# Side-chain swaps in a minibinder for a Bacillota mRNA interferase

The target is an mRNA interferase from Bacillota, possibly a single domain of it.

Target sequence: MRNIKKDFYKGEVYRGDIFYADLGDVKTKIGSVQGGIRPVVVIQNDIGNRYGETFVVTSVTSQPKRKMPVHTKIQKECLEKPSTILLEQIATISRYQIREKIGKLSCSEIEELNLALGISVGLI

Starting binder sequence: SREAAIREMLRLLRLGLSNLEQQAIDNGEYDLGDEEDAAFYREFQGYVRQFRRGIRSLERELAAVLA

Predicted structure:
């Protein structure tokens, strides 16, 4: 019960950071929504990251995916396999769900992420 | 300025369409007899059409602003 609060990441959070985050108990998840400790990318602006109590993130998967405009392909040393950022799988999490910072996106990866995010949420 | 905003959005849409066209090449051919492939194809083509319409719309707006 109290272990979630003891194990959370206490450092600074920036847009484009890659974390392992606890997306909830797998037993309580339904359908395709991922549970457990999974990699996520922070997509929230840095004012929110600095002053807010929650973070907006998007899921990362290593499952093979065909290319889609709402996805971004990445290959990072902090991830075991080539991976896909799923800009349609956006979640709000608390600081208590953030476990470990494992890396960050490059500037070019951020640019691709921005395009996919804009498409996903209907800005483009 | 409005002209600058339109030009920036056109840049983004044209980049997105170019990326979509490359993604289509990378994805290869579909088996449209397979329901999963057919659904993916329809969705992907929806994005292509949306980008093309958006570009044409902004090109008309830009022309109106420059007149």
């Amino acid at each position: 019960m109290r272990n979630i609060k003891k194990d959370f990441y206490k450092g600074e959070v920036y847009r484009g950071d890659i974390f392992y985050a606890d997306l909830g108990d797998v037993k309580t998840k339904i359908g395709s929504v991922q549970g457990g400790i999974r990699p996520v990318v922070v997509i929230q602006n840095d004012i929110g990251n600095r002053y807010g109590e929650t973070f907006v993130v998007t899921s990362v998967t290593s499952q093979p995916k065909r290319k889609m405009p709402v996805h971004t392909k990445i290959q990072k040393e902090c991830l075991e396999k080539p991976s896909t950022i799923l800009l349609e799988q956006i979640a709000t999490i608390s600081r208590y769900q953030i476990r470990e910072k494992i890396g960050k996106l490059s500037c070019s990866e951020i640019e691709e992420l921005n395009l996919a995010l804009g498409i996903s949420v209907g800005l483009i | 300025s409005r002209e600058a905003a339109i030009r920036e959005m056109l840049r983004l849409l044209r980049l997105g369409l170019s990326n979509l066209e490359q993604q289509a090449i990378d994805n290869g051919e579909y088996d449209l007899g397979d329901e999963e492939d057919a659904a993916f194809y329809r969705e992907f083509q929806g994005y292509v059409r949306q980008f093309r319409r958006g570009i044409r719309s902004l090109e008309r707006e830009l022309a109106a602003v420059l007149a």

All structures and binding effects described here are computed predictions rather than measurements.

## Candidate 1

Problem: If we make Leu13Thr and Phe44Gln in the starting binder, do we lose affinity?

Solution: Yes, predicted affinity falls. In the starting binder, Leu13 on helix 1 rests against target Ile124, and Phe44 on helix 2 against target Pro69. Both swaps put polar groups at hydrophobic contacts, which may explain the loss, but the candidate cannot be placed reliably on the target and neither swap can be singled out. The start remains the running best.

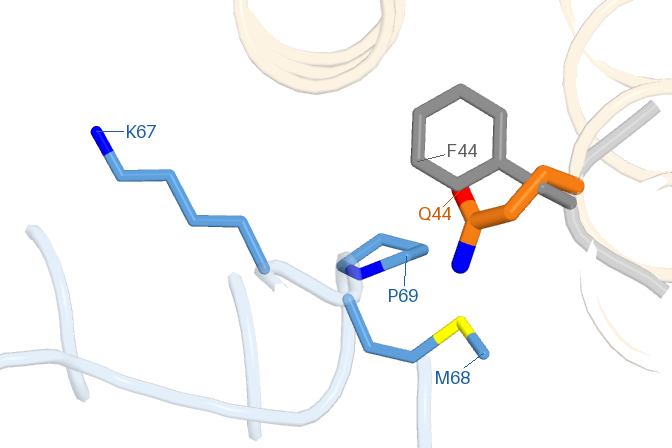
Phe44Gln, laid onto the starting pose, with the old side chain gray, the new one orange, and target Lys67, Met68 and Pro69 blue. Only one of the repeated predictions is pictured each time, with dashes for its possible hydrogen bonds; the discussion ignores those that don't recur across predictions.

## Candidate 2

Problem: Is binding to the target preserved in the Asn27Asp variant?

Solution: No, predicted binding is reduced. Asn27, on helix 1, lies against target Lys67 and hydrogen-bonds to its backbone. Aspartate has a similar shape but is charged and cannot donate a side-chain hydrogen bond, so the amide may be what matters. The new contacts are uncertain, and the swap is dropped.

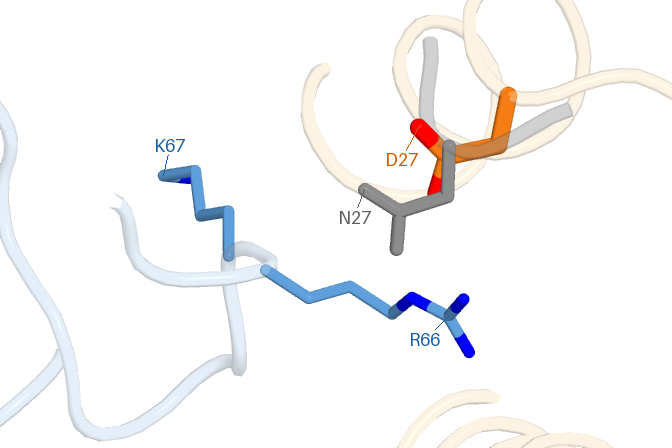
Asn27Asp beside target Arg66 and Lys67.

## Candidate 3

Problem: What happens to binding if we go with Phe51Trp?

Solution: Binding is predicted to weaken. Phe51, on helix 2, sits against target Ile119 and Ile124. Tryptophan is also aromatic, but may be too bulky for this spot; there is no dependable model of the complex to check that against. Phe51 stays.

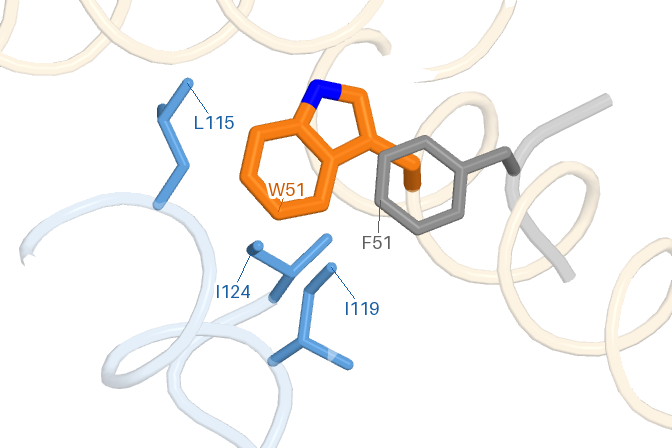
Phe51Trp near target Leu115, Ile119 and Ile124.

## Candidate 4

Problem: If we make Gln23Glu, do we lose affinity?

Solution: Yes, computed affinity falls. Gln23, on helix 1, leans on target Lys67. A negative charge beside lysine looks attractive, but no convincing bound arrangement emerges. Perhaps stripping water from the carboxylate costs more than the pairing returns. The binder keeps Gln23.

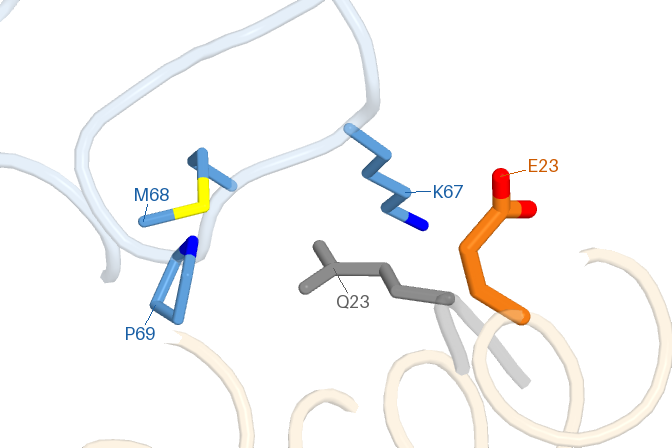
Gln23Glu with target Lys67, Met68 and Pro69.

## Candidate 5

Problem: Is binding preserved in the variant carrying Asn27Met and Tyr30Trp?

Solution: No, it is expected to be reduced. Methionine cannot reproduce the hydrogen bond from binder Asn27 to the backbone of target Lys67, and tryptophan enlarges Tyr30, a binder loop residue lying against target Arg66. Either could be responsible, and the candidate's placement is too uncertain to say more. Neither swap is kept.

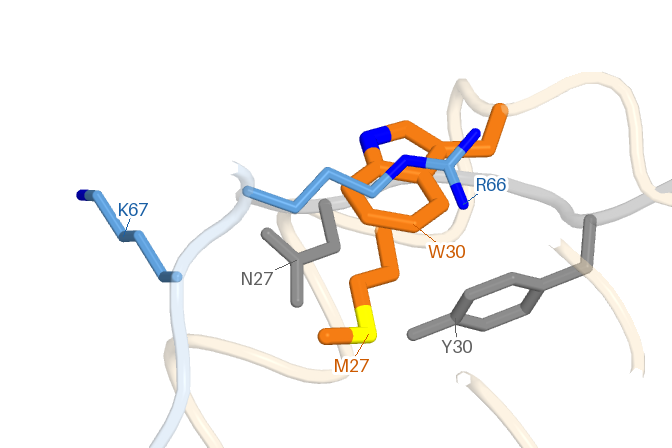
Asn27Met and Tyr30Trp, laid onto the starting pose, near target Arg66 and Lys67.

## Candidate 6

Problem: What happens to binding if we go with Tyr47Glu?

Solution: Modelled binding gets weaker. From helix 2, Tyr47 spans target Met68, Pro69, Val70 and Ile119. A smaller, charged side chain is probably a poor cover for that hydrophobic surface, although where the glutamate would sit is unresolved. The start is still the running best.

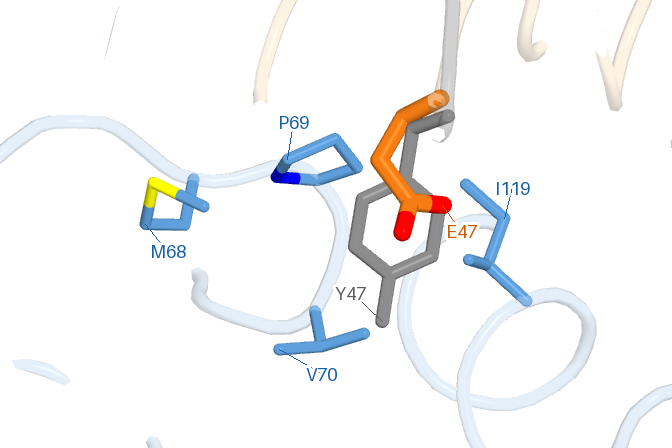
Tyr47Glu with target Met68, Pro69, Val70 and Ile119.

## Candidate 7

Problem: If we make Gln50Tyr, do we lose affinity?

Solution: No, we gain predicted affinity. Gln50, on helix 2, only grazes target Ile124, whereas tyrosine packs against it and hydrogen-bonds to its backbone. Elsewhere, binder Leu12 gains contact with target Ile124, binder Leu15 meets target Leu115, and binder Glu29 forms a backbone hydrogen bond with target Arg66, while binder Phe51 leaves target Ile124. The benefit may therefore come partly from a wider resettling of the interface. This becomes the running best.

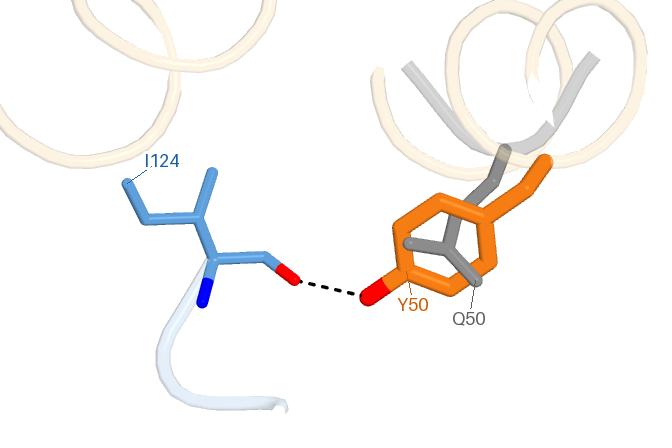
Gln50Tyr beside target Ile124.

## Candidate 8

Problem: Is binding to the target preserved in the Met9Gln variant?

Solution: Preserved and improved, the prediction says. Met9, on helix 1, packs against target Ile124, while glutamine only brushes target Leu123 and Ile124. The contacts do not explain the gain, though a polar residue may suit this spot by the end of the target chain. Gln9 joins Tyr50 in the running best.

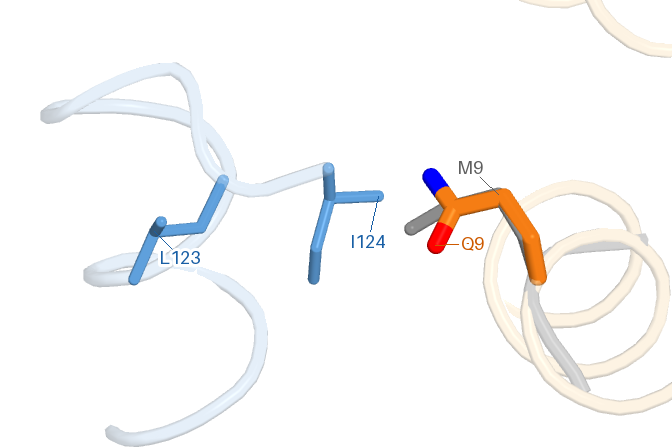
Met9Gln near target Leu123 and Ile124.

## Candidate 9

Problem: What happens to binding if we go with Gln9Phe and Glu29Gln?

Solution: Predicted binding gets much weaker. Phe9 merely skims target Leu123, and in the binder loop Gln29 loses the backbone hydrogen bond that Glu29 makes with target Arg66. Binder Asn27 also loses its backbone bond to that arginine, and binder Leu12 comes off target Ile124. Glutamate's charge may help hold the loop near the arginine, but the two swaps cannot be separated. Both are discarded.

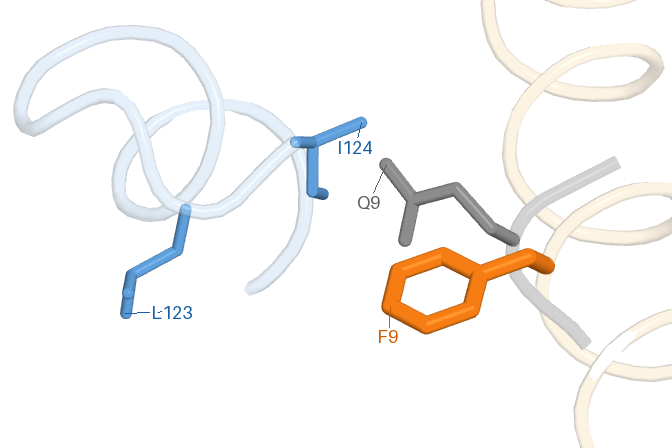
Gln9Phe near target Leu123 and Ile124.

## Candidate 10

Problem: If we make Leu13Ile, do we lose affinity?

Solution: No, predicted affinity is about the same. Isoleucine touches target Ile124 more lightly than leucine does. Meanwhile, binder Gln9 gains a hydrogen bond to the backbone of target Leu123, and binder Phe44 reaches target Met68, so the changes may cancel. The running best retains Leu13.

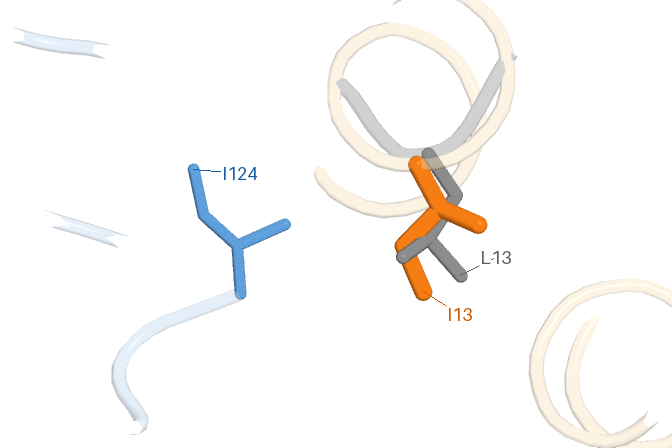
Leu13Ile beside target Ile124.

## Candidate 11

Problem: Is binding preserved in the variant carrying Leu13Thr and Gly16Ala?

Solution: It is preserved and improved in the prediction. On helix 1, Gly16 just reaches target Leu115, whereas alanine lightly touches target Leu115, Ile119 and Ile124. Binder Gln9 gains a hydrogen bond to the backbone of target Leu123, and binder Phe44 gains contact with target Met68, although positions 13 and 50 stop packing against target Ile124. Alanine may steady the helix better than glycine, but the credit belongs to the pair. Both swaps enter the running best.

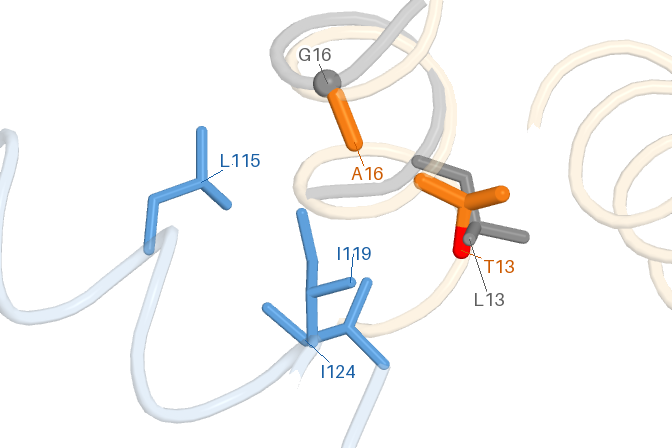
Gly16Ala and Leu13Thr with target Leu115, Ile119 and Ile124.

## Candidate 12

Problem: What happens to binding if we go with Leu20Ile and Phe44Asn?

Solution: Computed binding gets weaker. Position 20, on helix 1, meets target Pro69 with either side chain, but Asn44 keeps none of phenylalanine's hold on target Met68 and Pro69. Binder Tyr47 also loses target Met68, and binder Tyr50 its hydrogen bond to target Ile124, while binder Ala16 settles against target Ile119. The missing ring is a plausible cause, consistent with candidate 1, though neither candidate isolates it. The running best is unchanged.

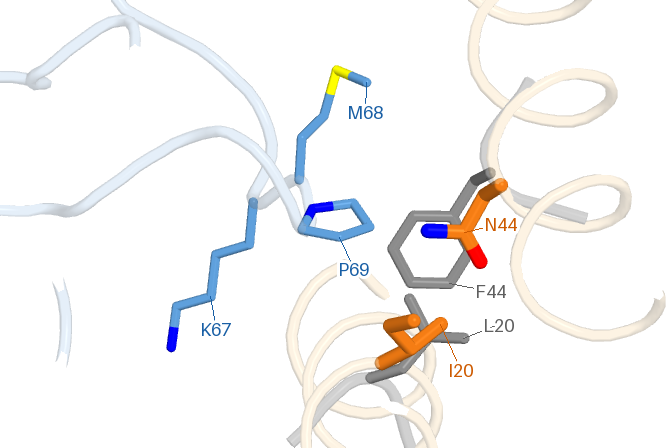
Phe44Asn and Leu20Ile with target Lys67, Met68 and Pro69.

## Candidate 13

Problem: If we make Asn27Asp in the present running best, do we lose affinity?

Solution: Yes, predicted affinity falls sharply. Here Asn27 packs against target Arg66 and Lys67 and makes backbone hydrogen bonds with both; aspartate holds no lasting contact. Binder Asp26 loses its packing and salt bridge with target Lys67, and binder Glu29 its bond to target Arg66, although binder Gln23 gains a bond to the lysine's backbone. As in candidate 2, the amide seems important, and another negative charge among acidic neighbours may also disturb this segment. Asn27 stays.

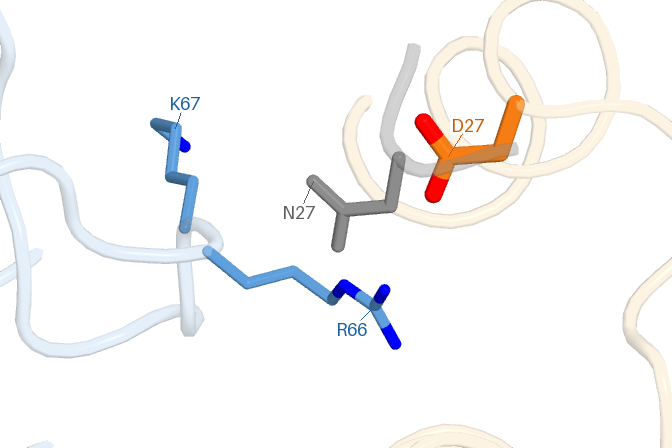
Asn27Asp with target Arg66 and Lys67.

## Candidate 14

Problem: Is binding preserved in the variant carrying Phe40Asp and Tyr50Gln?

Solution: Yes, and it is predicted to improve. On helix 2, Phe40 contacts target Arg66 and Met68, while aspartate keeps only the methionine. Position 50 returns to glutamine and gives up its hydrogen bond to target Ile124, and binder Tyr47 loses target Met68. These losses do not account for the gain. Negative charge may suit the nearby basic target loop, but no new salt bridge appears. Both swaps pass into the running best.

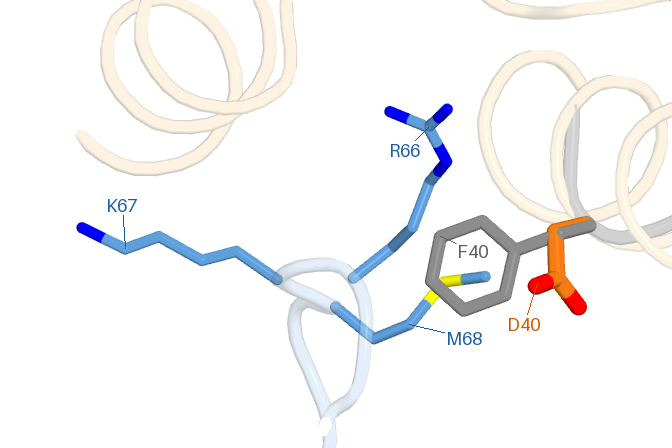
Phe40Asp near target Arg66, Lys67 and Met68.

## Candidate 15

Problem: What happens to binding if we go with Leu20Val and Tyr30Asn?

Solution: Binding is expected to weaken. Valine keeps leucine's contact with target Pro69, but Asn30 lets go of target Arg66, which also loses its hydrogen bond with binder Glu29 and its salt bridge with binder Asp37. Target Met68 trades binder Asp40 for Gln23, and binder Gln50 gains a bond to the backbone of target Ile124. The tyrosine ring may position the arginine for its other partners, though valine could contribute to the loss. Neither swap is kept.

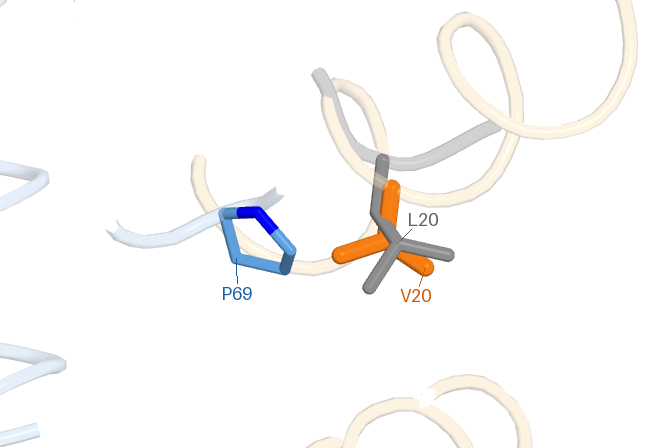
Leu20Val beside target Pro69.

## Candidate 16

Problem: If we make Glu29Leu and Phe51Asp, do we lose affinity?

Solution: Yes, modelled affinity falls steeply. In the running best, Glu29 makes a backbone hydrogen bond with target Arg66, and Phe51 covers target Ile119. The swaps remove an acid near the arginine and add one at a hydrophobic contact. Either could hurt, and no trustworthy complex is available to distinguish them. Both are dropped.

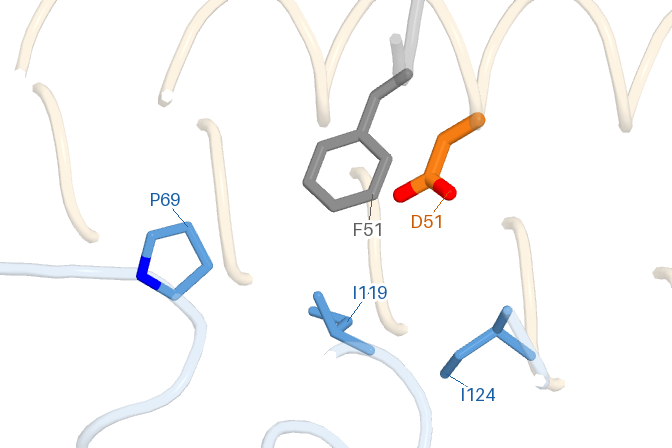
Phe51Asp with target Pro69, Ile119 and Ile124.

## Candidate 17

Problem: Is binding preserved in the variant carrying Gln23Leu and Tyr30Asp?

Solution: No, predicted binding is greatly reduced. Leu23 keeps glutamine's contact with target Lys67 and adds target Met68, but Asp30 loses tyrosine's contact with target Arg66. Binder Asn27 and Glu29 lose their backbone bonds to that arginine, and binder Phe44 slips off target Pro69. Charge alone seems unable to replace the ring, though position 30 is never changed on its own. The running best stands.

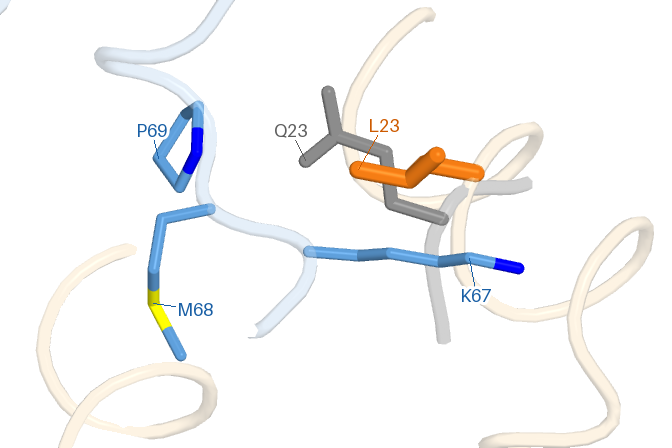
Gln23Leu with target Lys67, Met68 and Pro69.

## The overall best

Candidate 14 ranks highest, with far better predicted binding than the start and a confidently modelled interface. It carries Met9Gln, Leu13Thr, Gly16Ala and Phe40Asp, with position 50 back at its original glutamine.

Final binder sequence: SREAAIREQLRLTRLALSNLEQQAIDNGEYDLGDEEDAADYREFQGYVRQFRRGIRSLERELAAVLA

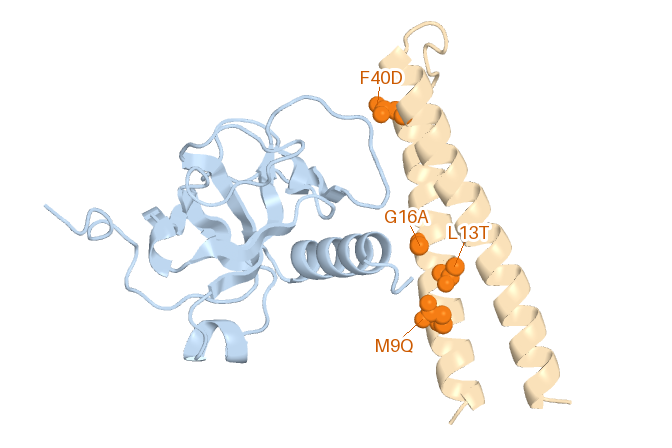
The whole final complex, with the target pale blue, the binder pale orange, and side chains that differ from the start as orange spheres.

## What this target wants from a binder

Around target Arg66 and Lys67, the predictions favor a specific mix of amides, acids and a ring. Binder Asp26 and Asp37 supply salt bridges, Asn27 and Glu29 make backbone hydrogen bonds, and Gln23 and Tyr30 pack against the basic residues. Avoid adding acids indiscriminately: they lower predicted binding at positions 23 and 27, and every pair of swaps replacing Glu29 or Tyr30 fares worse.

Across target Met68, Pro69, Val70, Leu115 and Ile119, the predictions favor hydrophobic cover from binder Leu15, Leu20, Phe44, Tyr47 and Phe51. Avoid trading those three rings for smaller polar or charged side chains, or enlarging Phe51 to tryptophan.

Elsewhere on the binder, more hydrophobic contact is not always better. The predictions favor glutamine over methionine at position 9, and, as pairs, Thr13 with Ala16 and Asp40 with Gln50.